Mutating a minibinder against the rRNA biogenesis protein Rrp5

The target is Rrp5 from Bacillota, possibly a single domain of it: MKATLQVARDLRKLADSIEALAKEQQVDGAEVVTKNKKPSFKEVRGALAALSQSGKQKEVKELITGFGAKKLSDIPEDKYAEILEKAGEI

The starting design is a minibinder of 94 residues: NKAEKLFKKIEKQLKSIKKKVKALIKKADDDDDDDDDDDVDKIEVELFIGQMEAFEKILEKLGEKFNESQQKNAAKLRKLMEEILKDLEKLLNK

The site has two main parts. One is the target's long N-terminal helix, which offers Val7, Leu11, Leu14, Ile18 and Leu21 to the binder's first two helices. The other, reached mainly by binder helix 2, mixes nonpolar target residues such as Leu48, Ile64 and Leu72 with positively charged Arg45, Lys61, Lys70 and Lys71.

All structures here are predictions, and each binding outcome is computed from them rather than measured. Every design is made from, and compared with, the best one so far, called the parent.

1. I17L and K65R together leave predicted binding about the same. In binder helix 1, Leu17 keeps isoleucine's contacts with target Asp10 and Leu11 but trades Leu14 for Val7. In helix 2, Arg65 rests against target Val27 just as lysine does. Both mutations conserve the side chain's character, and neither is carried forward.

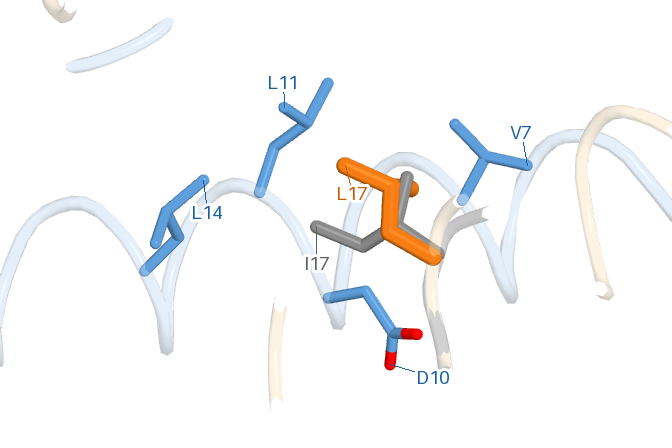
I17L beside target Val7, Asp10, Leu11 and Leu14, with the old side chain in gray, the new one in orange and target residues in blue. The close-ups each come from a single predicted structure, whose polar contacts are dashed; only those that persist from model to model count as bonds in the text.

2. With K65S, predicted affinity is essentially unchanged. The long lysine in binder helix 2 lies against target Val27, whereas the short serine makes a hydrogen bond to target Gln25. One contact may offset the other, or neither may matter much. The parent keeps its lysine.

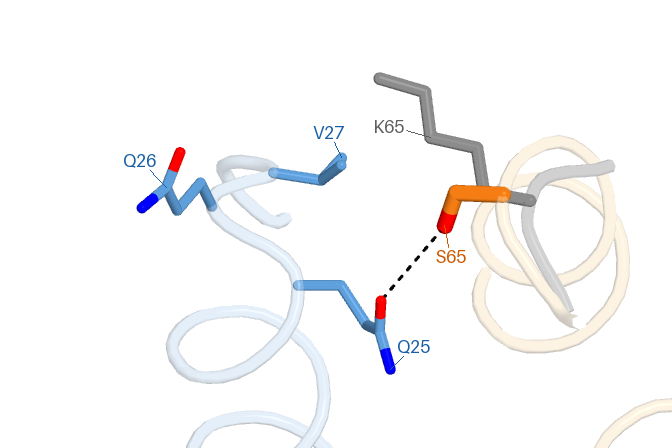
K65S with target Gln25, Gln26 and Val27.

3. I10V makes little difference to the modelled interaction. Ile10, in binder helix 1, touches target Leu14, Ser17, Ile18 and Leu21. Valine, one carbon smaller, reaches only Leu14 and Ser17. This patch seems to tolerate a small trim, but the mutation is not retained.

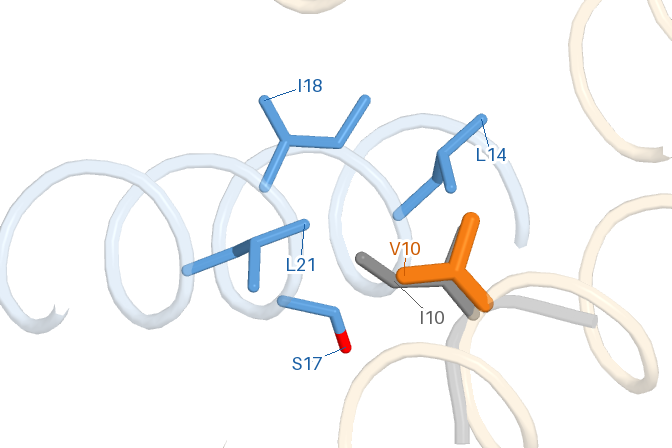
I10V among target Leu14, Ser17, Ile18 and Leu21.

4. Predicted binding is weaker with I43Q. Near the start of binder helix 2, isoleucine nestles against target Ile64 and Lys70. Glutamine still meets Ile64 and forms a hydrogen bond to the Lys70 backbone. That bond probably fails to repay the cost of placing a polar amide against a nonpolar surface, and the parent keeps Ile43.

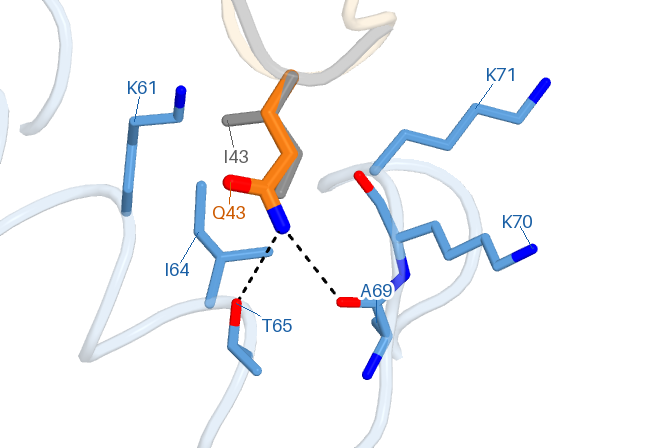
I43Q with target Lys61, Ile64, Thr65, Ala69, Lys70 and Lys71.

5. Pairing D38V with K42A brings no clear predicted gain or loss. Binder position 38 lies in a loop and has no lasting contact with the target as either residue. In helix 2, Lys42 only grazes target Lys70 and Lys71, while alanine settles against Lys71. Binder Glu46 also picks up hydrogen bonds to target Ser73, with no evident net benefit. The parent stays.

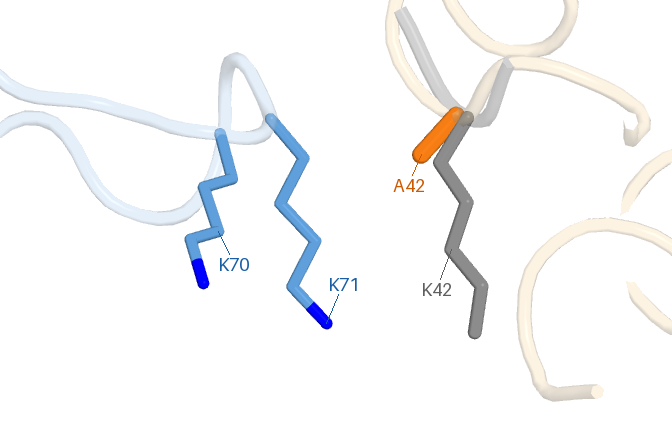
K42A next to target Lys70 and Lys71.

6. S16H leaves predicted affinity roughly level. Serine in binder helix 1 forms a hydrogen bond with target Asp10, which histidine merely brushes. The bond appears dispensable, perhaps because water can satisfy the same groups. Histidine is not adopted.

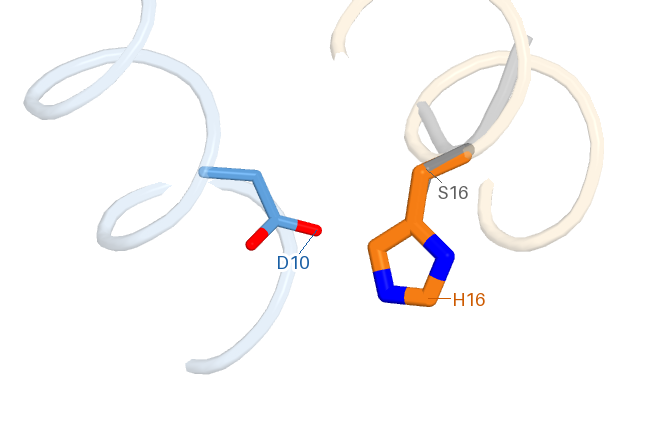
S16H beside target Asp10.

7. The modelled interaction gets weaker with E46W. Glutamate in binder helix 2 lies along target Lys71 and Leu72 and hydrogen-bonds to the Leu72 backbone. Tryptophan spreads across target Phe41, Arg45, Ile64 and Leu72, but loses that bond and the negative charge. This positively charged region apparently prefers an acid to a broad aromatic ring, and the mutation is dropped.

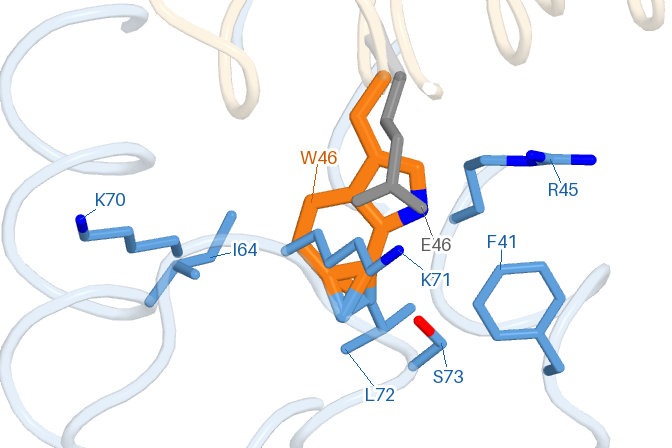
E46W among target Phe41, Arg45, Ile64, Lys70, Lys71, Leu72 and Ser73.

8. L47S gives a predicted loss. Leucine in binder helix 2 fits against target Leu48 and Val60, and serine exchanges those contacts for a hydrogen bond to target Ser52. Removing nonpolar bulk is the likely cost, and new contacts elsewhere do not make up for it. The starting design remains the parent.

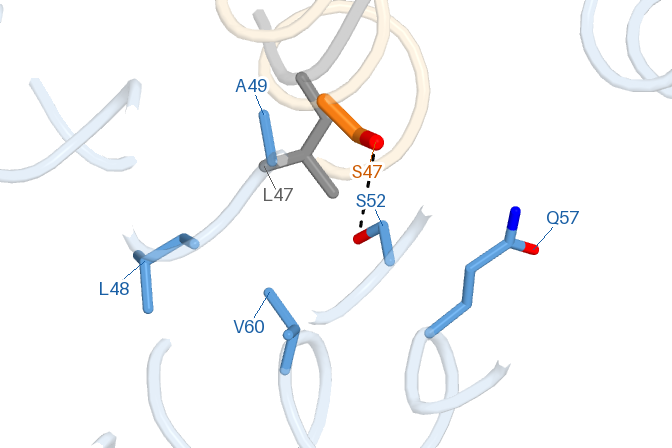
L47S with target Leu48, Ala49, Ser52, Gln57 and Val60.

9. With L47M and K61R, both in binder helix 2, predicted binding is stronger. Methionine preserves leucine's contacts with target Leu48 and Val60 and extends to Ala49 and Ser52. The binder's Lys61 has no steady partner, but arginine there forms a salt bridge with target Glu31 and a hydrogen bond to the backbone of target Asp28. Wider packing, the new hold on this loop, or both could be responsible, since neither mutation is tested alone. This design becomes the parent.

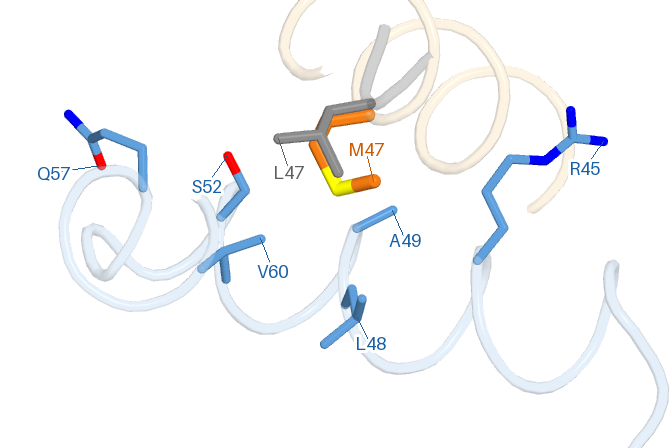
L47M with target Arg45, Leu48, Ala49, Ser52, Gln57 and Val60.

10. Predicted affinity increases with Q51R. Glutamine in binder helix 2 sits against target Ala49 and Gln53. Arginine keeps both contacts and adds packing with target Ala50, a hydrogen bond to Gln53 and a salt bridge to Glu31. Its long stem and charged tip seem well suited to engaging a helix and a loop at once. The mutation joins L47M and K61R in the parent.

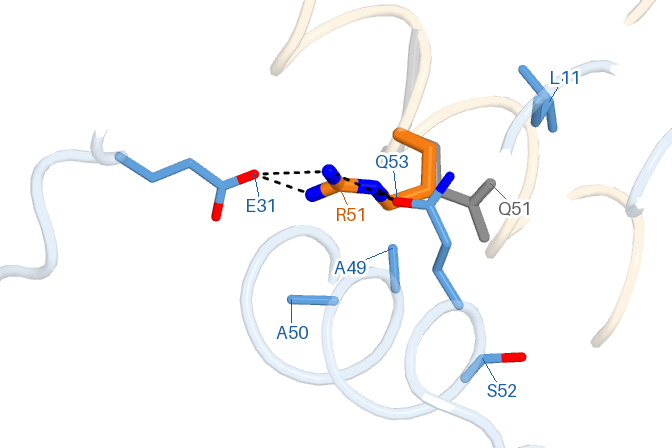
Q51R among target Leu11, Glu31, Ala49, Ala50, Ser52 and Gln53.

11. E46D yields a predicted gain. In this parent, binder Glu46 contacts target Lys71, Leu72 and Ser73. The shorter aspartate lets go of Lys71 and Ser73, keeps the hydrogen bond to the Leu72 backbone, and forms a salt bridge with target Arg45. Better placement of the same charge plausibly explains the result, even though binder Lys42 now sits near the like charge of target Lys71. Asp46 is carried forward.

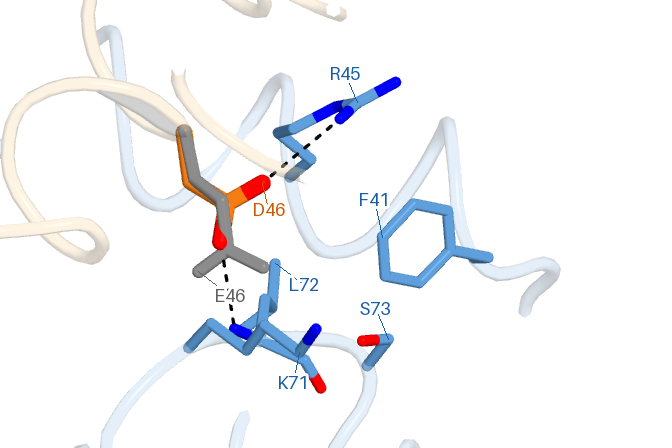
E46D with target Phe41, Arg45, Lys71, Leu72 and Ser73.

12. L6D weakens predicted binding. Early in binder helix 1, leucine covers target Ala20 and Leu21. Aspartate retains only the Leu21 contact and brings a negative charge close to target Glu24. Lost nonpolar packing and charge repulsion probably both contribute, and the parent keeps Leu6.

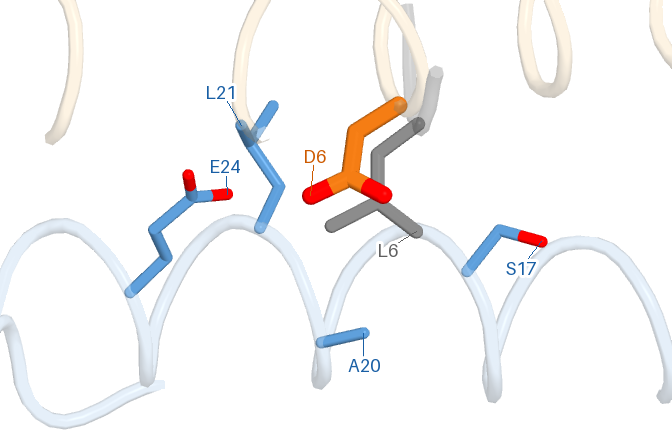
L6D beside target Ser17, Ala20, Leu21 and Glu24.

13. After E44D, the modelled interaction is about as strong as before. The parent's Glu44, in helix 2, hydrogen-bonds to target Thr4 and Gln57. Aspartate holds on to Gln57 and replaces the Thr4 bond with a salt bridge to target Lys61. This looks like an even exchange, and glutamate stays.

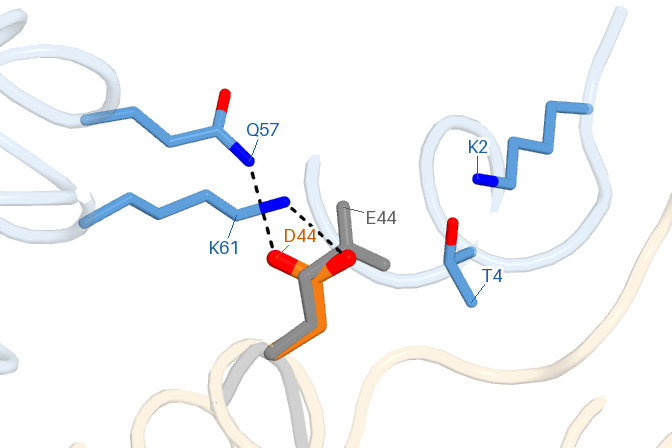
E44D with target Lys2, Thr4, Gln57 and Lys61.

14. Predicted affinity decreases sharply with L24E. Leucine in binder helix 1 leans on target Ala3 and Thr4, while glutamate touches only Ala3. Elsewhere, binder Ile17 loses target Leu14, and binder Glu44 loses its hydrogen bond to target Thr4. A charge here may disturb how the binder sits along the target's long helix. The design is set aside.

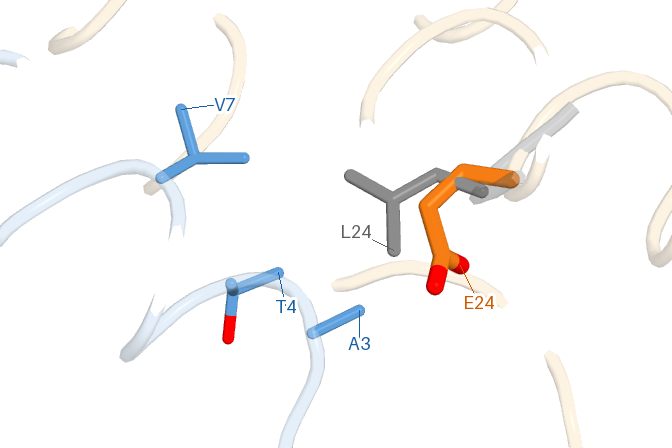
L24E near target Ala3, Thr4 and Val7.

15. M81I results in a predicted loss. Met81, in binder helix 3, makes only glancing contact with target Ile18, and isoleucine has no persistent target contact. So small a difference does not explain the outcome, though a branched side chain might alter the binder's own core. Methionine is retained.

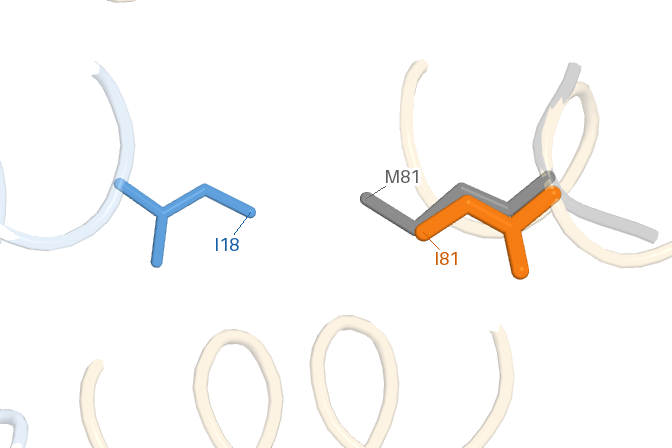
M81I with target Ile18.

16. R51M makes the modelled interaction weaker. Methionine finds packing with target Leu11, Ser52 and Gln53, but cannot reproduce arginine's salt bridge to target Glu31 or its hydrogen bond to Gln53. Arginine has now outperformed both glutamine and methionine, which suggests that its charged tip matters more than length alone. It stays in the parent.

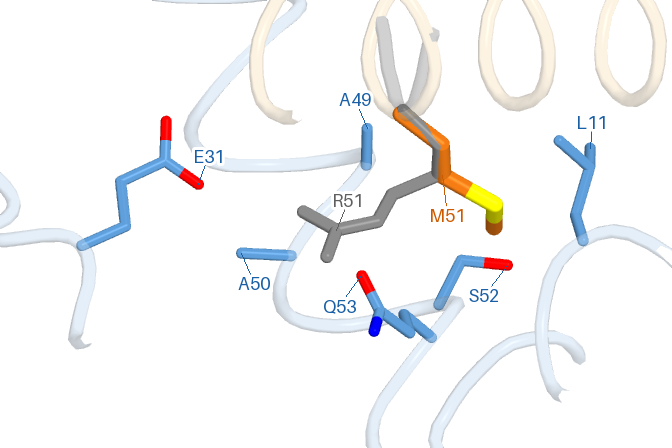
R51M among target Leu11, Glu31, Ala49, Ala50, Ser52 and Gln53.

17. With D46T, predicted binding is much weaker. Aspartate engages target Arg45 and Leu72, whereas threonine makes no stable contact with the target. The binder shifts to a different pose, and its Asp41 loses a salt bridge to target Lys61. Together with the tryptophan result, this suggests that an acid at position 46 helps anchor helix 2. The mutation is discarded.

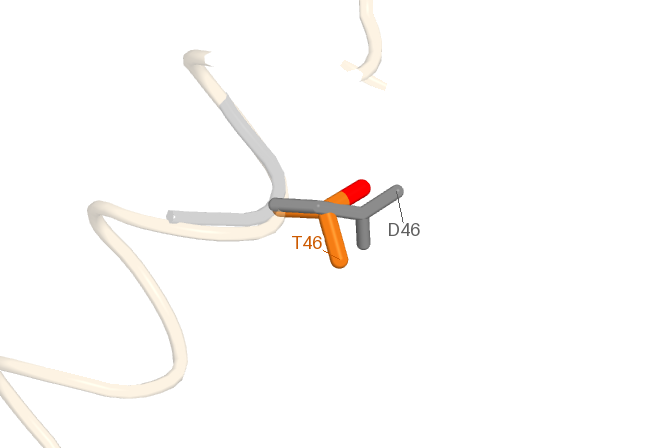
D46T with the old binder laid onto the new pose and no target residue close enough to be drawn.

The best design overall is design 11, which carries E46D, L47M, Q51R and K61R, all in helix 2. Its predicted binding is far stronger than that of the starting design, and its interface is modelled with confidence.

Its sequence is: NKAEKLFKKIEKQLKSIKKKVKALIKKADDDDDDDDDDDVDKIEVDMFIGRMEAFEKILERLGEKFNESQQKNAAKLRKLMEEILKDLEKLLNK

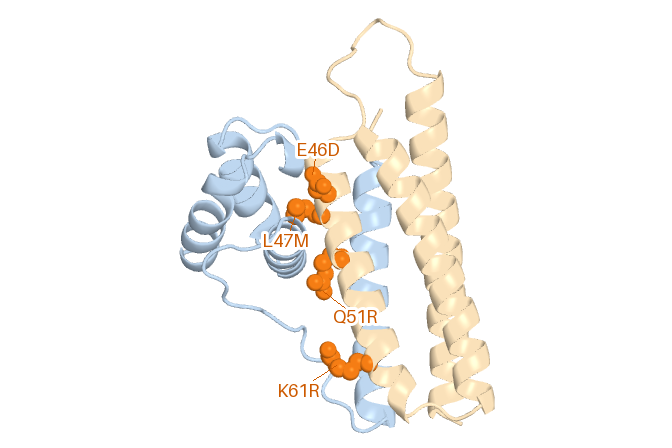
The whole final complex, with the target in pale blue, the binder in pale orange and the side chains that differ from the start as orange spheres.

What does this target want from a binder? Along its long N-terminal helix, the predictions favor a nonpolar face. Binder Leu6 and Leu24 lie toward opposite ends of that face, and an acid at either brings a predicted loss, a large one at position 24. Between them, binder positions 10 and 17 tolerate modest nonpolar substitutions. Binder Phe48, Phe55, Ile58 and Leu62 cover the same target helix, although no mutation tests their importance.

On binder helix 2, the predictions favor nonpolar packing interspersed with well-placed charges. Position 43 does better with isoleucine than glutamine, and position 47 suits a sizeable nonpolar residue such as leucine or methionine. Position 46 calls for an acid, preferably aspartate, which reaches both target Arg45 and the Leu72 backbone. Position 51 does best with arginine, facing target Glu31 and Gln53. Binder Arg61 ends up hydrogen-bonded to the backbone of target Asp28 and Ala30, but its contribution cannot be separated from that of Met47.

The predictions argue against making the nonpolar contacts polar, removing the charges at binder positions 46 and 51, or replacing binder Met81 with isoleucine. They also caution against valuing a new contact for its own sake: the binder's Gln43 and Ser47 each add a hydrogen bond, and Trp46 adds packing, yet all three weaken predicted binding.